# Editing a nanobody against a Vibrio epimerase/dehydratase family protein

A strand glutamate, lying beside a helical patch of small nonpolar side chains, marks this site on an NAD-dependent epimerase/dehydratase family protein from an unclassified Vibrio. The binder is a nanobody.

Target sequence, possibly a single domain: MKKVLVLGASGYVGSQLLPLLLEQGYQVTAAARHIDYLKARTEPHENLSLEYLDLADQVATQALVPDFDLIFFLVHGCSGIVN

Starting nanobody: DVQLVESGGGLVQAGGSLRLSCAASGFTISKYRMYWGRQAPGKGREWVSGISADLDTPAYASSVKGRFTISRDNAKNTLYLQMNNLKPEDTALYYCVKSGVYYLDNGRSDSPHPYWGQGTQVTVSS

A model of the two together, with the target as the first chain:
Amino acid sequence: MKKVLVLGASGYVGSQLLPLLLEQGYQVTAAARHIDYLKARTEPHENLSLEYLDLADQVATQALVPDFDLIFFLVHGCSGIVN
Amino acid sequence: DVQLVESGGGLVQAGGSLRLSCAASGFTISKYRMYWGRQAPGKGREWVSGISADLDTPAYASSVKGRFTISRDNAKNTLYLQMNNLKPEDTALYYCVKSGVYYLDNGRSDSPHPYWGQGTQVTVSS
């Protein structure tokens, strides 16, 4: 099963992307700094996990990124896919 | 309730080996991403190596790849770091870290922030 990381997941793009990824059968981790806000805007799913991440924390970011096959980078004013 | 107790550090000559252990309690280690961080004197914290939940897929910082091996023993709820061909640059306080995970179902809801152990000192003399 492919594992997907969605960074900056709390915005509008994230709200549209997460259900689509889950429907495709990915195991999805959605990461954001404002974790309570993210929780309030996401529906529970067995293949979805949420994780706090401050991108300025290099150790936490380096620890998280290697676990994933695909990374969607959805920060304010910018979107992309990083492998 | 969560505890991480690192051990196995010490003084070793360059080229030597050490095996670090991290005994975990209060959670099931196989359910979480686990990693080792380190902090050398006068420097910031650095990620060293991690291991994925359930699949035990390892990852390594470029500075240690080929020399260090991360593993875990789920029956003992213990994480390991085998460190070979140690260099003076590896001198640091080594920390075991439990990832923070915030699942939407109640079975795995936990603290969203990483939990760091107190560390074990590794000193490599030349």

Structures and binding outcomes here are all computed predictions, not measurements. Numbering is sequential along each chain rather than by an antibody scheme. Every edit is in the binder and is made on the reference, the best design so far.

## Round 1: R33L and Y102I

R33, in CDR1, forms salt bridges with target E51 and D67 and rests against L64. Y102, in CDR3, hydrogen-bonds to target K39, packs against K39 and L50, and pairs backbones with L50.

Predicted binding falls far behind the reference. No reliable pose emerges. Leucine cannot form salt bridges and isoleucine lacks tyrosine's hydroxyl, so either loss could contribute.

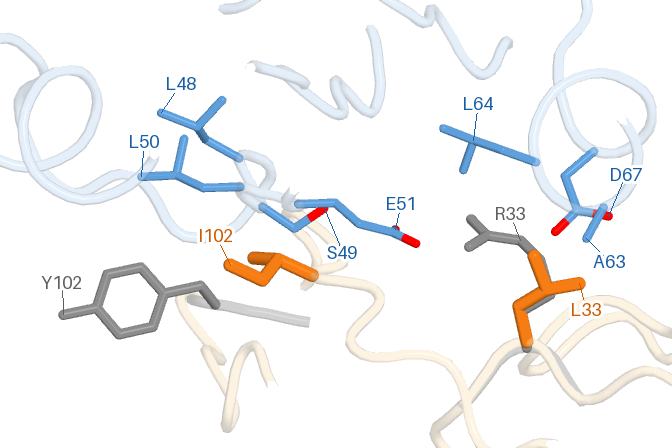
R33L and Y102I overlaid on the earlier pose near target L50, E51 and D67, with old side chains gray, new ones orange and target residues blue. Throughout, dashed lines are the polar contacts of just the one model drawn; the text follows the consensus of the predictions, so the two can differ.

## Round 2: S52T and Y103V

S52, in CDR2, grazes target D67, while Y103, in CDR3, lies against target S49.

The modelled effect is reduced binding. T52 packs against D67, but V103 leaves S49 and only brushes L50. Valine may be too short to reach the target usefully.

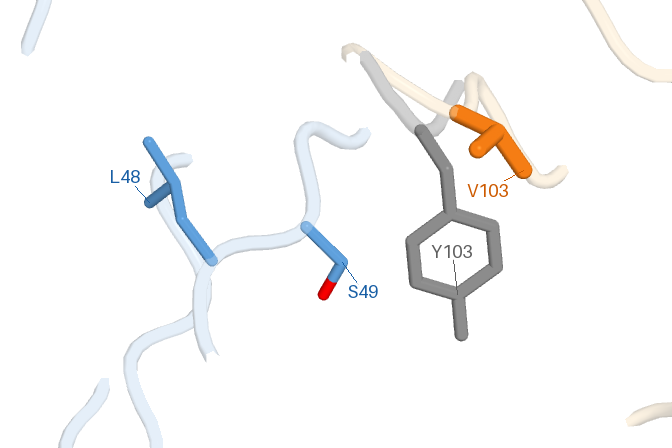
Y103V beside target L48 and S49.

## Round 3: R33N and L104W

R33 bridges the target's acidic pair, and L104, in CDR3, nestles among target K39, T42, P44 and L50.

Computed binding strength is far lower than the reference's, with no dependable pose. Asparagine removes the charge, and tryptophan may crowd the space leucine fills.

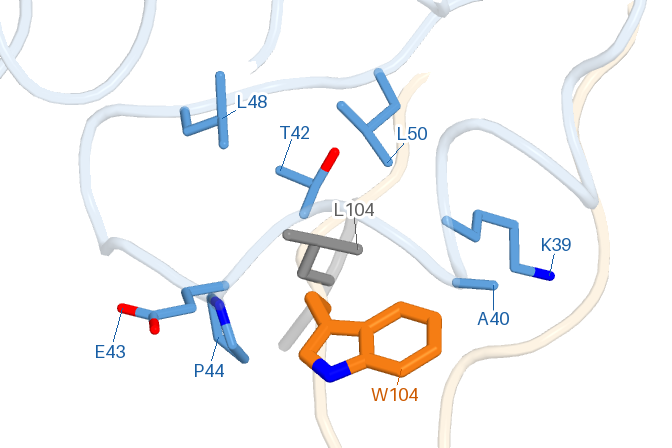
L104W among target K39, T42, P44 and L50.

## Round 4: R33D and Y102V

These edits replace the arginine facing target E51 and D67 and the tyrosine against target K39 and L50.

With both applied, binding is expected to weaken sharply. The model finds no convincing placement. Aspartate would plausibly repel the two carboxylates, though valine's part cannot be separated.

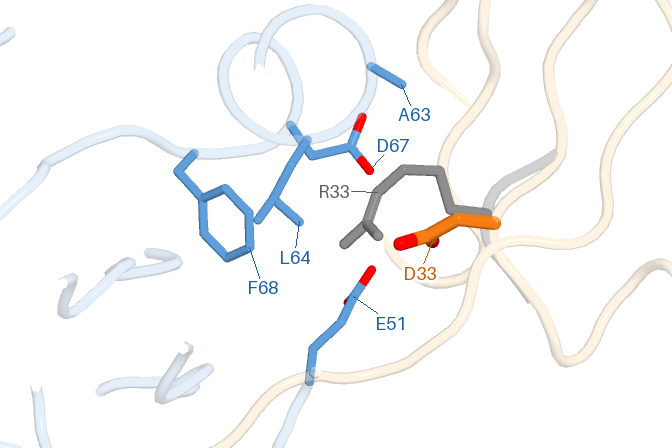
R33D overlaid on the earlier pose near target E51 and D67.

## Round 5: R33Y and P112V

Alongside R33 and its salt bridges, this round changes P112, which rests on target I35 and Y52 from CDR3.

The pair likely makes a much looser binder in the model, and its pose is uncertain. Tyrosine offers bulk without charge, while losing proline may relax the loop.

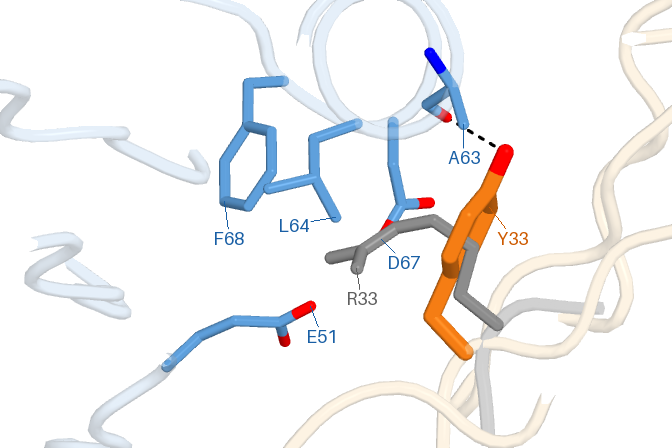
R33Y near target E51, L64 and D67.

## Round 6: G100Y and H113D

In CDR3, G100 skims target E51 and H113 leans on target Y52.

Predicted binding trails the reference. Y100 reaches Y52, but D113 has no lasting contact. Binder R45 gains a salt bridge to target D57, while binder W116 leaves target V59. The new ring may not compensate for losing histidine's packing or glycine's flexibility.

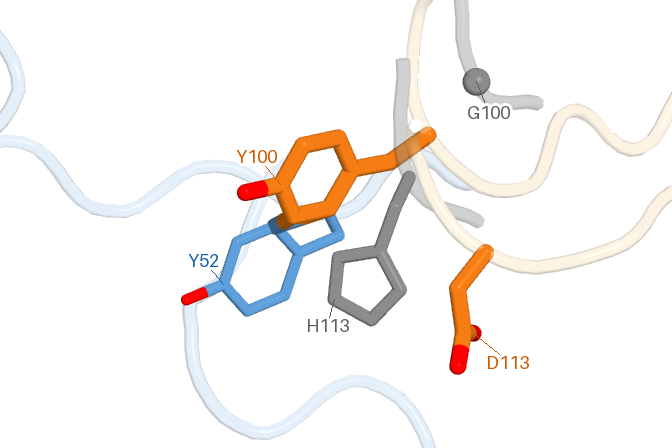
G100Y and H113D around target Y52.

## Round 7: Y103K and D105G

Y103 lies against target S49, and nearby D105 has no stable target contact.

Modelled binding improves, and both edits enter the reference. K103 hydrogen-bonds to the backbone of target E46, while G105 makes no steady contact. Binder P112 now packs against target E51 and pairs backbones with Y52. A more positive, flexible loop may settle better on this acidic surface.

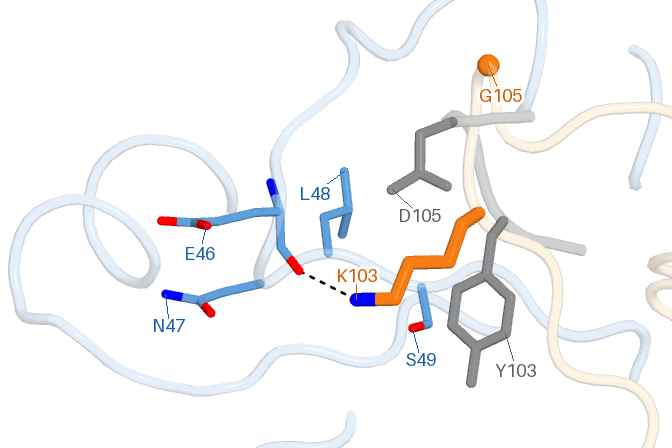
Y103K and D105G near target E46 and S49.

## Round 8: S52A and P112A

S52 grazes target D67. P112 contacts target I35 and E51 and shares a backbone hydrogen bond with Y52.

Predicted binding strength is lower. A52 still grazes D67, and A112 keeps I35 and the backbone bond but loses E51. Proline's ring may supply useful packing and rigidity, although serine's hydroxyl is also gone.

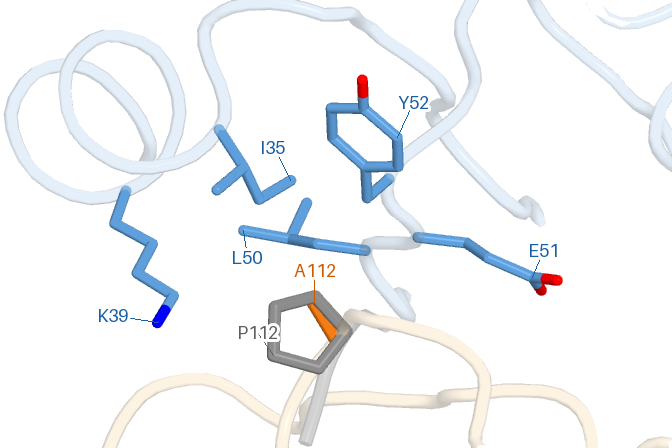
P112A near target I35, E51 and Y52.

## Round 9: R33N and Y35F

Both positions are in CDR1, where R33 engages target E51 and D67 and Y35 rests on target A63.

Binding should weaken greatly, according to the model, which gives no trustworthy pose. Y35F removes only a hydroxyl, so the missing charge is the likelier cause.

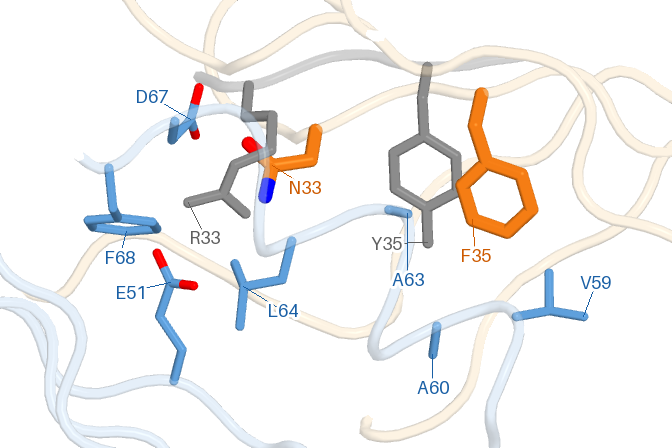
R33N and Y35F near target E51, A63 and D67.

## Round 10: S99M and V101F

In CDR3, S99 lightly touches target E51, and V101 skims target S49, L50 and E51.

The predicted result is a looser binder. M99 makes only glancing contacts, and F101 packs against S49. Binder G100 takes over the backbone bond to target Y52 from P112, and binder H113 loses Y52. The added bulk seems to displace the loop.

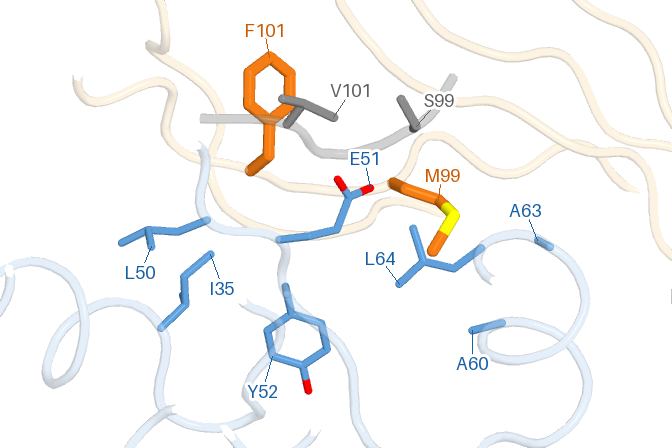
S99M and V101F near target L50, E51, Y52 and L64.

## Round 11: N106S and H113Y

N106, in CDR3, has no persistent target contact, and H113 leans on target Y52.

Predicted binding resembles that of the reference, which stays unchanged. S106 remains unengaged, while Y113 covers target I35 as well as Y52. Binder R45 bridges to target D57, but binder W116 leaves V59, so gains and losses may cancel.

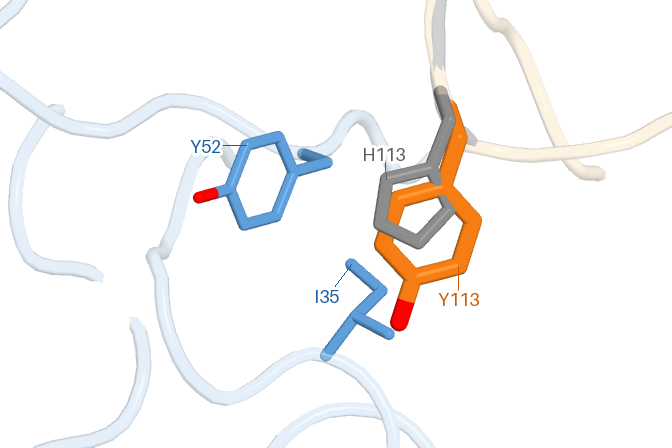
H113Y beside target I35 and Y52.

## Round 12: R33H and H113I

R33 pairs with target E51 and D67, and H113 contacts target Y52.

Modelled binding is greatly reduced, without a credible pose. Histidine is shorter than arginine and mostly neutral, so it probably cannot hold both acids. Isoleucine's effect remains unresolved.

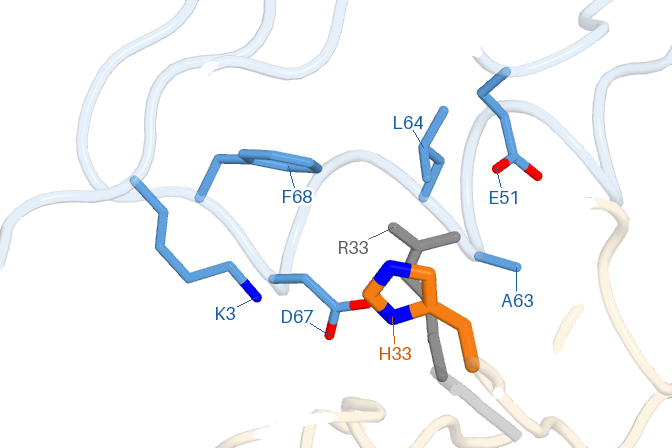
R33H near target E51 and D67.

## Round 13: G100H and K103R

G100 brushes target L50 and E51, while K103 bonds to the target E46 backbone.

Computed binding strength is far lower. H100 only grazes E51 and Y52, and R103 bonds to S49 instead of E46. Binder P112 loses its packing on target I35 and E51 and its backbone bond to Y52. As in round 6, a ring at position 100 may distort the loop, though neither round isolates it.

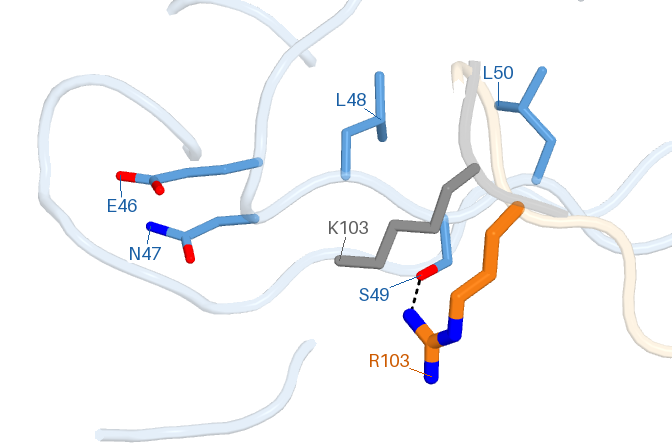
K103R near target E46 and S49.

## Round 14: Y102L and L104M

Y102 packs against target K39 and L50 and pairs backbones with L50. L104 touches target K39, T42, E43, P44 and L50.

Binding is expected to strengthen, and both edits are carried forward. L102 preserves tyrosine's contacts. M104 packs against target K39, L48 and L50 and forms backbone bonds with H45 and L48. Binder G105 also bonds to the H45 backbone, while K103 releases target E46. Flexible methionine may let the loop lie closer to the target's main chain.

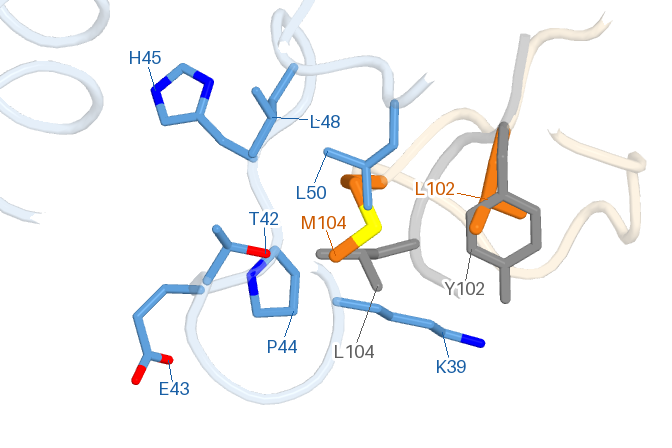
Y102L and L104M near target K39, H45, L48 and L50.

## Round 15: L102Y and M104E

L102 and M104 share target K39 and L50, and their backbones bond to target L50, H45 and L48.

The modelled variant is a looser binder. Y102 keeps the packing but loses the backbone bond, E104 disengages, and binder G105 releases target H45. A carboxylate probably suits this largely nonpolar patch poorly, despite the nearby lysine.

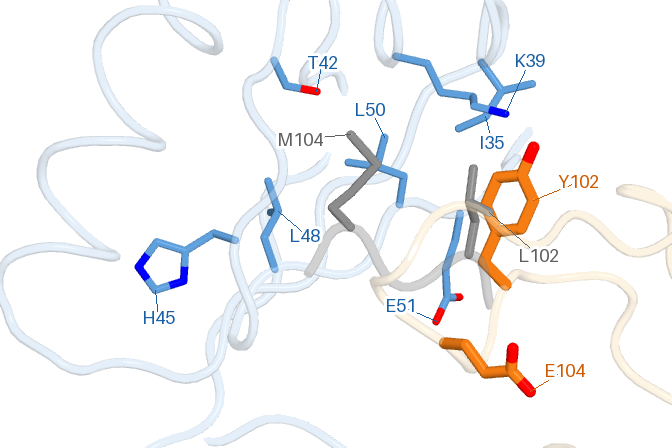
L102Y and M104E near target K39, H45, L48 and L50.

## Round 16: A53R and H113Y

A53, in CDR2, has no steady target contact, and H113 rests on target Y52.

Predicted binding surpasses the reference, and both edits are kept. R53 packs against target D67 and makes a backbone hydrogen bond with it, despite approaching the positive K3. Y113 spans target I35 and Y52, and binder W47 gains a hydrogen bond to target D57. Round 11 hints that R53 matters more, but the background and partner edit differ.

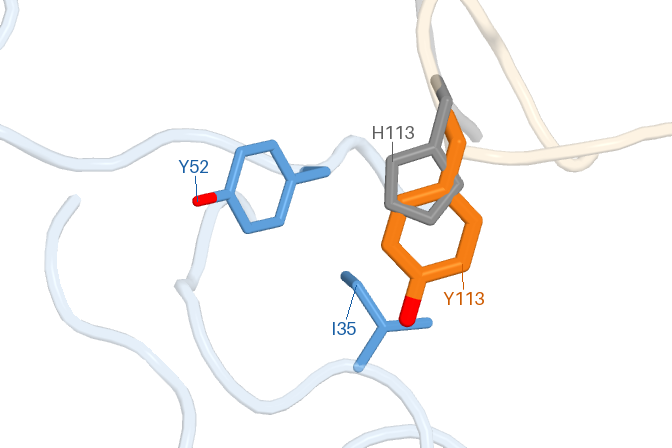
H113Y against target I35 and Y52.

## Round 17: R53E and A59F

R53 contacts target D67 near K3, while A59, also in CDR2, sits against target Q62 and A63.

Modelled binding is reduced, so the reference stands. E53 forms a salt bridge with K3 but lies near the like-charged D67. F59 moves to target P66 and D67, and binder R33 loses its packing on A63 and L64. Repulsion, bulk or both may shift the binder.

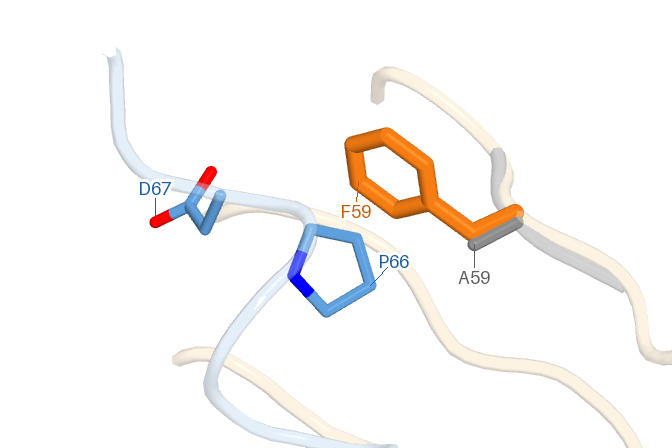
A59F near target P66 and D67, with the old binder overlaid on the new pose.

## The best design

The round 16 design is best overall, carrying A53R, Y102L, Y103K, L104M, D105G and H113Y. Its predicted binding is far better than the start's, and its modelled interface is confident.

Final sequence: DVQLVESGGGLVQAGGSLRLSCAASGFTISKYRMYWGRQAPGKGREWVSGISRDLDTPAYASSVKGRFTISRDNAKNTLYLQMNNLKPEDTALYYCVKSGVLKMGNGRSDSPYPYWGQGTQVTVSS

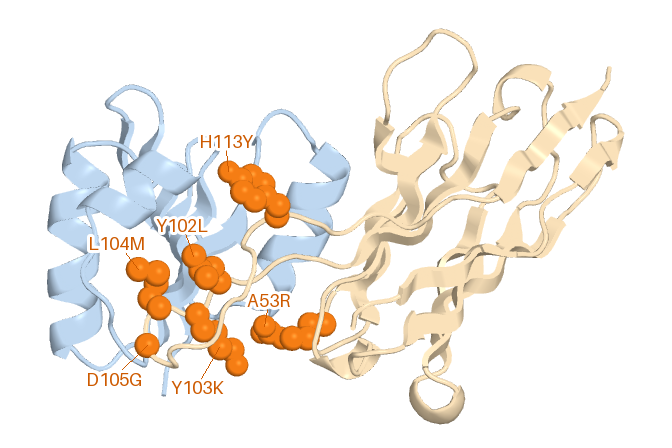
The final complex, with the target pale blue, the binder pale orange and changed side chains as orange spheres.

## What this target wants

The predictions favor arginine at binder position 33, bridging target E51 and D67. Every variant replacing it loses a reliable pose, though each also carries another edit. Nearby, binder Y35, W47 and a small A59 cover the target helix around A60 and A63, while R53 meets target D67 and binder D54 pairs with target K3.

In CDR3, the models favor nonpolar, flexible L102 and M104 against target K39 and L50, with backbone bonds to H45, L48 and L50. Lysine at 103 and glycine at 105 accompany that arrangement. Binder P112 and an aromatic side chain at 113 suit target I35 and Y52.

The predictions discourage removing the charge at 33, adding bulk at 59 or 99 to 101, and placing acids at 53, 104 or 113. All these preferences are inferred from paired edits.